Side-chain substitutions in an antibody Fv against a conserved coiled coil protein

The target was a conserved coiled coil protein from Pseudomonadota, possibly one domain of it: MDRNAYVDKLKAQIEEWNAEIDKMQAQAHKAQAEARIKYETQLKEMRDQRDQAEEKMREARQASENAWQDMSTSMTAAWDNISDGFRNAMKRFQ

The starting Fv, numbered sequentially along its heavy (HC) and light (LC) chains, was: VH: EVQLVESGGGLVQPGGSLRLSCAASGFTDDVYSMHWVRQAPGKGLEWVAYIKTFTGNTYYADSVKGRFTISADTSKNTAYLQMNSLRAEDTAVYYCARVDVLVSPFNLALDYWGQGTLVTVSS VL: DIQMTQSPSSLSASVGDRVTITCRASQSIYIYLAWYQQKPGKAPKLLIYSASSLQSGVPSRFSGSRSGTDFTLTISSLQPEDFATYYCQQDYDNANITFGQGTKVEIK

All structures and binding effects described here were computed, and none was tested by experiment.

The first variant combined LC D91W and LC N94R in CDR-L3, and its predicted effect on binding was strongly negative. LC D91 had grazed target R87, while LC N94 had rested against that arginine and hydrogen-bonded to target D84. The variant could not be placed reliably, so its contacts were unknown. Added bulk and positive charge near an arginine may have been unfavorable, but neither substitution was isolated. The starting design remained the baseline.

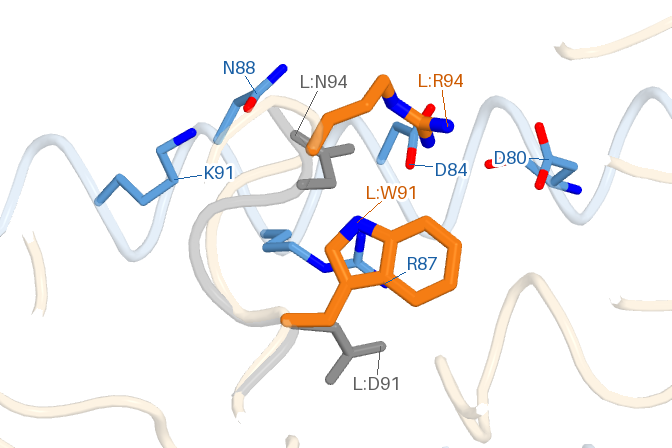
LC D91W and LC N94R are overlaid on the earlier pose near target D84, R87 and K91, with old side chains gray, new ones orange and target residues blue. Dashes in these pictures mark polar contacts in a single prediction; the text counts only contacts that most of the models share.

Applied to the baseline, HC N107S with LC Q27N favored binding in the prediction. HC 107, in CDR-H3, only brushed target R87 before and after, and the shorter amide at LC 27, in CDR-L1, lost a hydrogen bond to target Q94. Nearby, LC D91 gained a salt bridge to R87. A backbone hydrogen bond to target K9 passed from HC V103 to HC L102, and LC Y30 lost one to the backbone of target E16. The benefit was therefore probably indirect. Both substitutions entered the baseline.

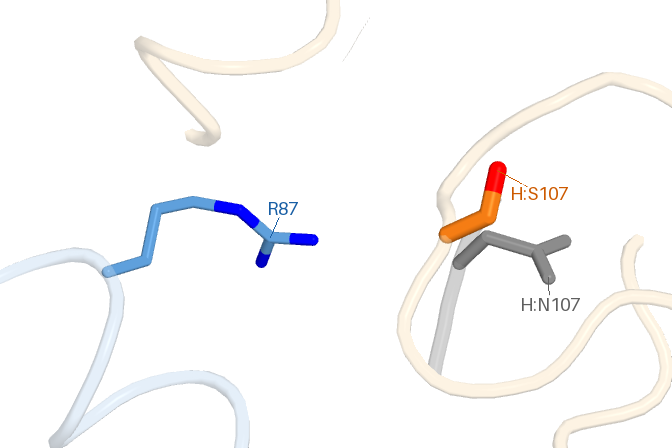
HC N107S is shown beside target R87.

With HC D30E and HC S33H in CDR-H1, the binder was expected to bind more tightly. The glutamate kept the aspartate's hydrogen bond to target T73, though not its packing. HC S33 had made no lasting contact, whereas the longer histidine hydrogen-bonded to target D80, and HC V101 gained packing against target W79. Reaching the carboxylate plausibly helped, although the two contributions could not be separated. Both were carried forward.

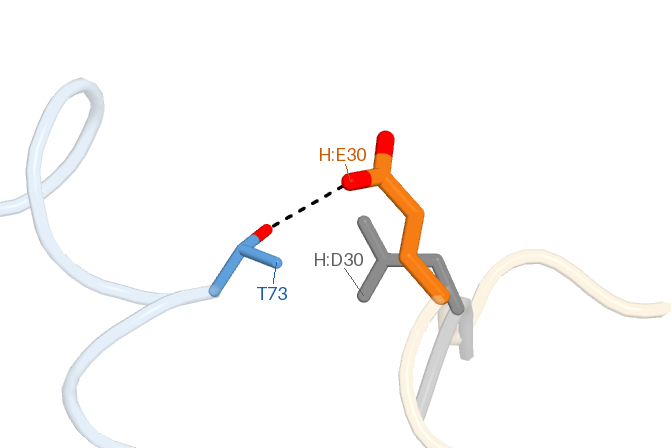
HC D30E is shown beside target T73.

The predicted effect of HC E30M was strongly negative. Methionine lost the hydrogen bond to target T73 and found no replacement, while HC F106 lost contact with target L10 and S83. Aspartate and glutamate had both bonded to the threonine, suggesting that this position needed a good hydrogen-bond acceptor. HC E30 was retained.

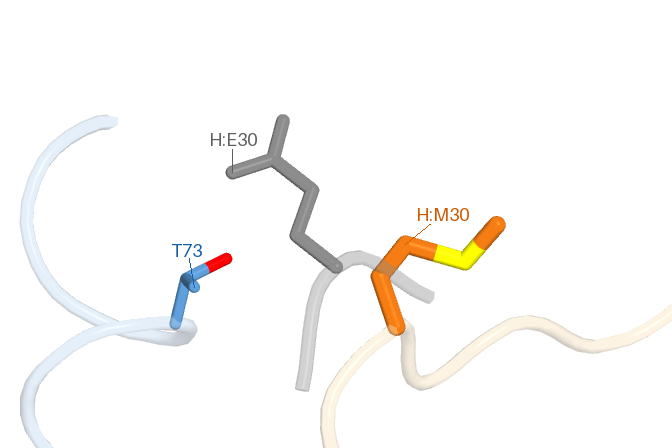
HC E30M is shown beside target T73.

HC L108Y, in CDR-H3, disfavored binding in the model. Leucine had lain against target R87, whereas tyrosine hydrogen-bonded to target D84. Meanwhile HC V101, HC L102 and HC P105 all lost their packing against target W79. The larger ring may have shifted the loop, giving up nonpolar contact for a polar bond. The baseline kept leucine.

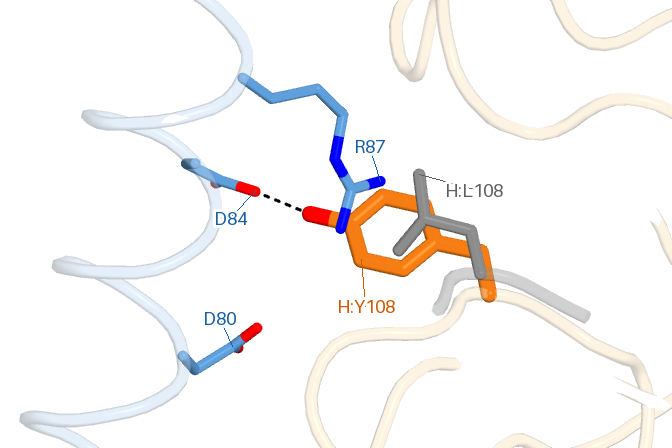
HC L108Y is shown with target D80, D84 and R87.

With LC Y32E in CDR-L1, the binder was expected to bind much less tightly. Tyrosine had rested against target R87, and glutamate formed a salt bridge with it instead. LC D91 lost its backbone hydrogen bond to R87, and LC Y30 lost contact with target W17. Because R87 already had an acidic partner in LC D91, a further charge was probably worth less than a ring against its long side chain. The substitution was discarded.

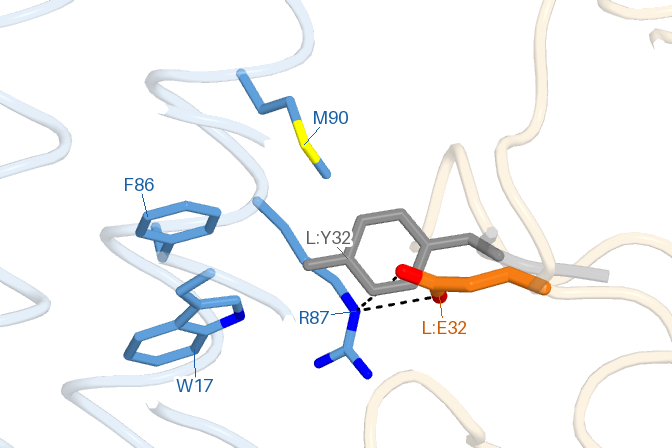
LC Y32E is shown with target W17, F86, R87 and M90.

The computed effect of LC N27G was negative. Asparagine had made only glancing contact with target Q94, and glycine made none that persisted. So small a change in contacts did not explain the outcome, although glycine may have loosened CDR-L1. LC N27 stayed.

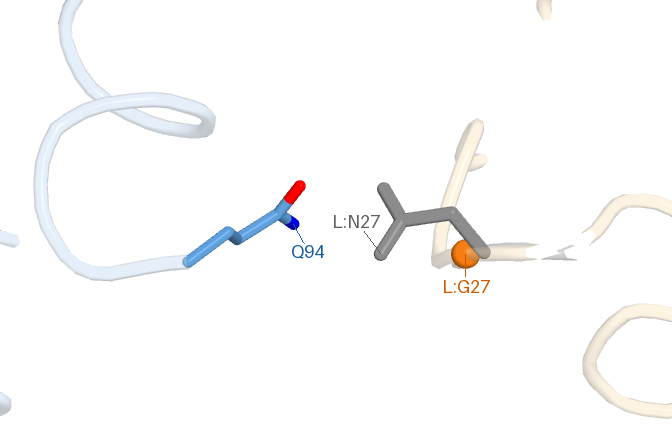
LC N27G is shown beside target Q94.

Together, HC V103A and LC Y92A were predicted to disfavor binding. HC V103 had only skimmed target K9, but LC Y92, in CDR-L3, had lain against target M90, K91 and Q94, hydrogen-bonding to Q94 and to the backbone of M90 and K91. Alanine at LC 92 merely brushed R87 and K91, and alanine at HC 103 had no stable partner. Losing the tyrosine seemed the likelier cause, though the pairing left this uncertain. Neither was kept.

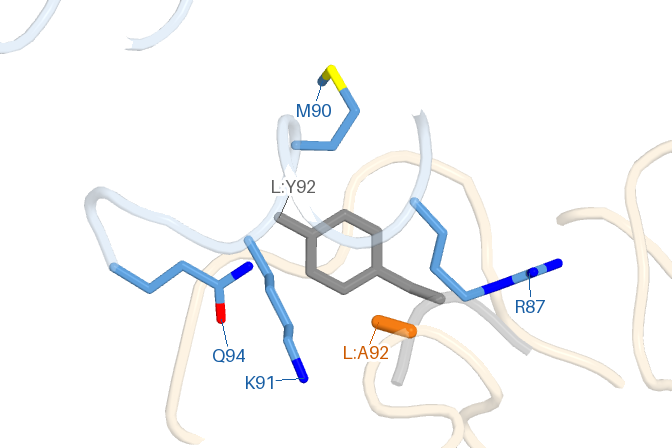
LC Y92A is shown with target R87, M90, K91 and Q94.

With HC H33K and HC F106V, binding was expected to be much weaker. Lysine replaced the histidine's hydrogen bond to target D80 with a salt bridge. In CDR-H3, HC F106 had nestled among target L10, Q13, W17, W79 and S83, with a backbone hydrogen bond to R87, and valine maintained none of this. The new charge pair apparently could not make up for vacating a largely hydrophobic site. The baseline was unchanged.

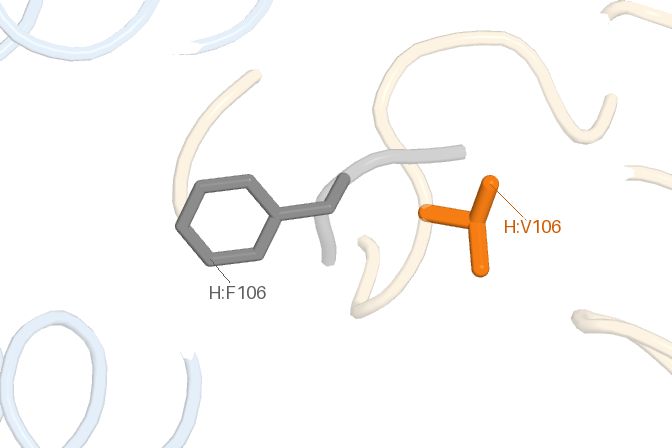
HC F106V is shown with the old binder overlaid on the new pose and no target residue close enough to draw.

The predicted effect of HC L102V, in CDR-H3, was positive. Leucine had contacted target M1, Y6, T76 and W79. Valine kept only the packing against M1, along with the backbone hydrogen bond to target K9, while HC E30 gained packing against target T73. These contacts did not readily explain the improvement, though a compact, β-branched residue may have suited the loop's conformation. This variant became the baseline.

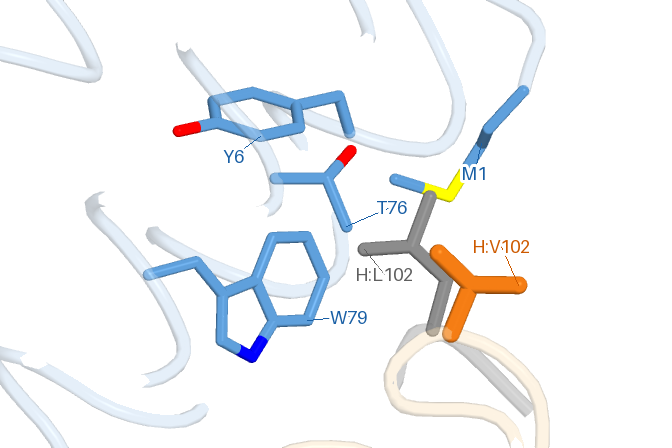
HC L102V is shown with target M1, Y6, T76 and W79.

LC Y30R, in CDR-L1, strongly disfavored binding in the prediction. Tyrosine had lain against target W17, E20 and M90 and hydrogen-bonded to the backbone of E16. Arginine formed a salt bridge with E20 but lost the other partners, and the HC hydrogen bonds to target T73 and K9 also disappeared. A flexible, charged side chain seemed a poor replacement for a ring beside tryptophan and methionine. Tyrosine was retained.

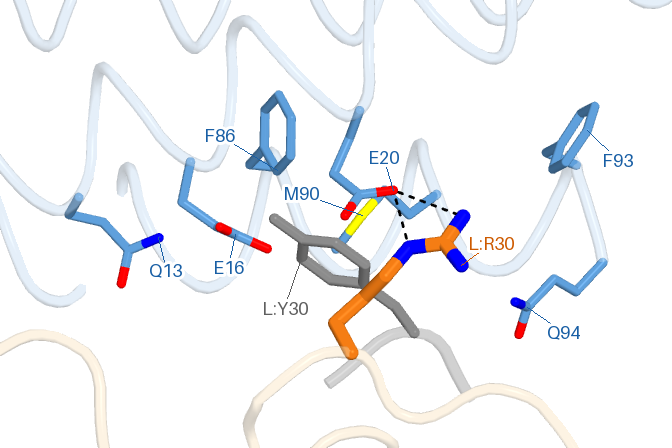
LC Y30R is shown with target residues including E16, E20 and M90.

With HC F106V and LC Y30H, the binder was expected to bind far less tightly. Valine kept contact with target Q13 and the backbone hydrogen bond to R87, but no longer reached L10, W17, W79 or S83. Histidine contacted target E20 and M90 and hydrogen-bonded to E20, but lost W17 and the E16 backbone. Both smaller side chains thus gave up W17, which may have mattered, although their separate costs were unknown. Neither was adopted.

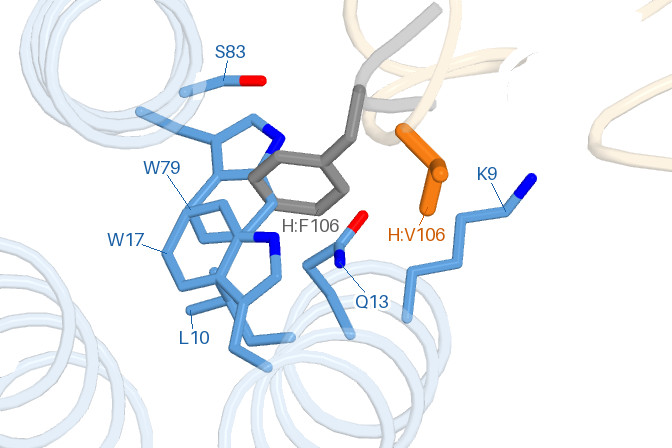
HC F106V is shown with target K9, L10, Q13, W17, W79 and S83.

The modeled effect of HC F106W alone was strongly negative. Tryptophan still met target L10, Q13 and W79, but lost W17, S83 and the backbone hydrogen bond to R87. LC Y30 also lost W17. Since valine had likewise failed to reach W17 and S83, the site appeared to require a particular shape as well as hydrophobicity. Phenylalanine stayed.

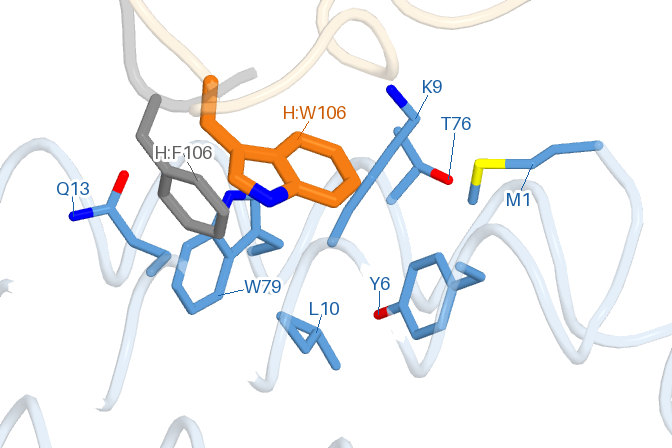
HC F106W is shown with target residues including L10, Q13 and W79.

Applied alone, LC Y92N was predicted to disfavor binding greatly. Like alanine earlier, asparagine only grazed target R87 and K91, giving up the tyrosine's packing and hydrogen bonds along M90, K91 and Q94. New contact between LC S28 and Q94 did not compensate. A short polar group evidently could not span this stretch as the ring and its hydroxyl had. The baseline kept LC Y92.

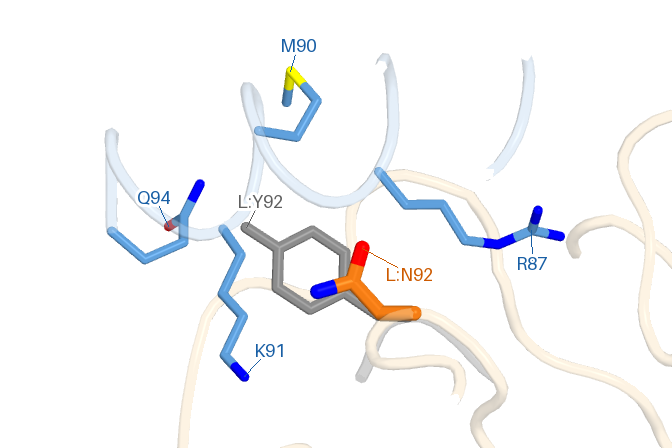
LC Y92N is shown with target R87, M90, K91 and Q94.

With HC F106Y and HC L108Y, much weaker binding was expected. HC Y106 hydrogen-bonded to target Q13 and lay against Q13 and E16, abandoning L10, W17, W79 and S83. HC Y108 kept the leucine's contact with target R87 and added a hydrogen bond to D80. The hydroxyl at HC 106 may have drawn the ring toward polar partners, but HC L108Y had already been unfavorable alone, so the loss could not be assigned to one substitution. Both were dropped.

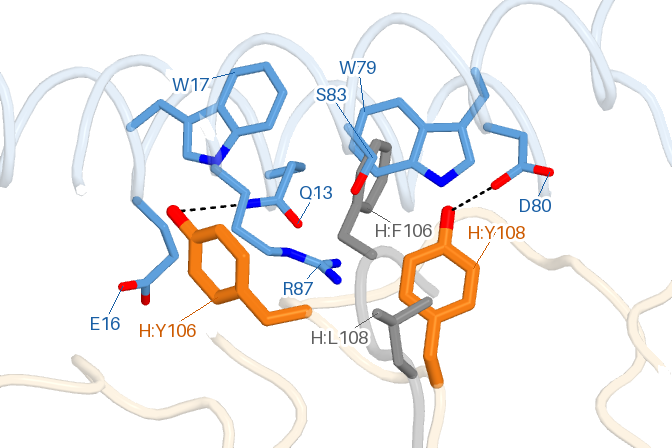
HC F106Y and HC L108Y are shown with target residues including Q13, E16, D80 and R87.

The predicted effect of LC I97Y, in CDR-L3, was strongly negative. Neither residue made lasting contact with the target, yet HC F106 lost target W17 and S83, and HC V101 lost W79. This part of CDR-L3 usually lies near the heavy chain, so the bulkier ring may have disturbed CDR-H3 indirectly. Isoleucine was retained.

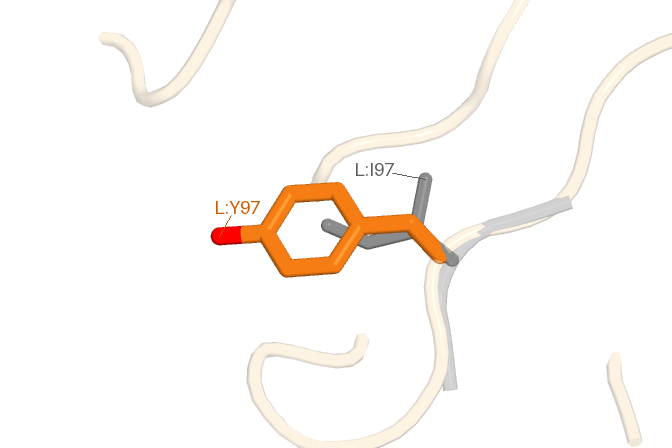
LC I97Y is shown with no target residue close enough to draw.

The best design carried HC D30E, S33H, L102V and N107S together with LC Q27N. It was predicted to bind far better than the starting Fv, with a confidently modeled interface.

Its sequence was: VH: EVQLVESGGGLVQPGGSLRLSCAASGFTDEVYHMHWVRQAPGKGLEWVAYIKTFTGNTYYADSVKGRFTISADTSKNTAYLQMNSLRAEDTAVYYCARVDVVVSPFSLALDYWGQGTLVTVSS VL: DIQMTQSPSSLSASVGDRVTITCRASNSIYIYLAWYQQKPGKAPKLLIYSASSLQSGVPSRFSGSRSGTDFTLTISSLQPEDFATYYCQQDYDNANITFGQGTKVEIK

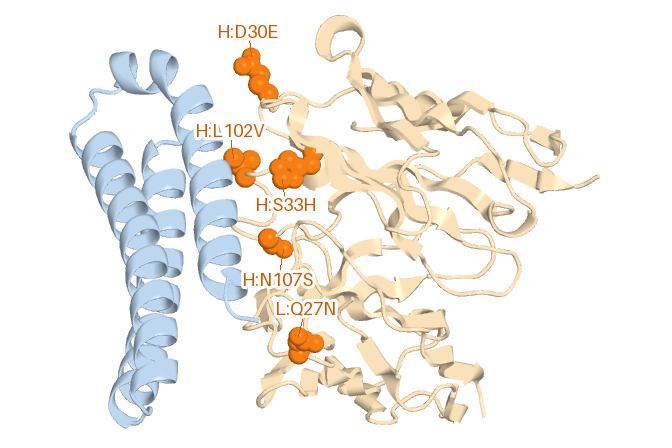
The final complex is shown with the target pale blue, the binder pale orange and side chains differing from the start as orange spheres.

For this target, the predictions favored well-fitted aromatic side chains: phenylalanine at HC 106 among target L10, W17 and W79, tyrosine at LC 30 against target W17 and M90, at LC 32 against R87, and at LC 92 along M90, K91 and Q94. They also favored valine at HC 102 and leucine at HC 108. Polar contacts surrounded these, with an acidic residue at HC 30 for target T73, histidine at HC 33 for D80, and aspartate at LC 91 for R87. The salt bridges from HC K52 to target D80 and D84 and from LC D93 to target K91 were present at both start and finish but were never probed by substitution.

The predictions argued against trading an aromatic ring for a salt bridge, altering the size or polarity of HC 106, placing glycine at LC 27, or adding bulk at HC 108 or LC 97. They favored preserving the fit around target W17 and W79 over adding an isolated polar bond.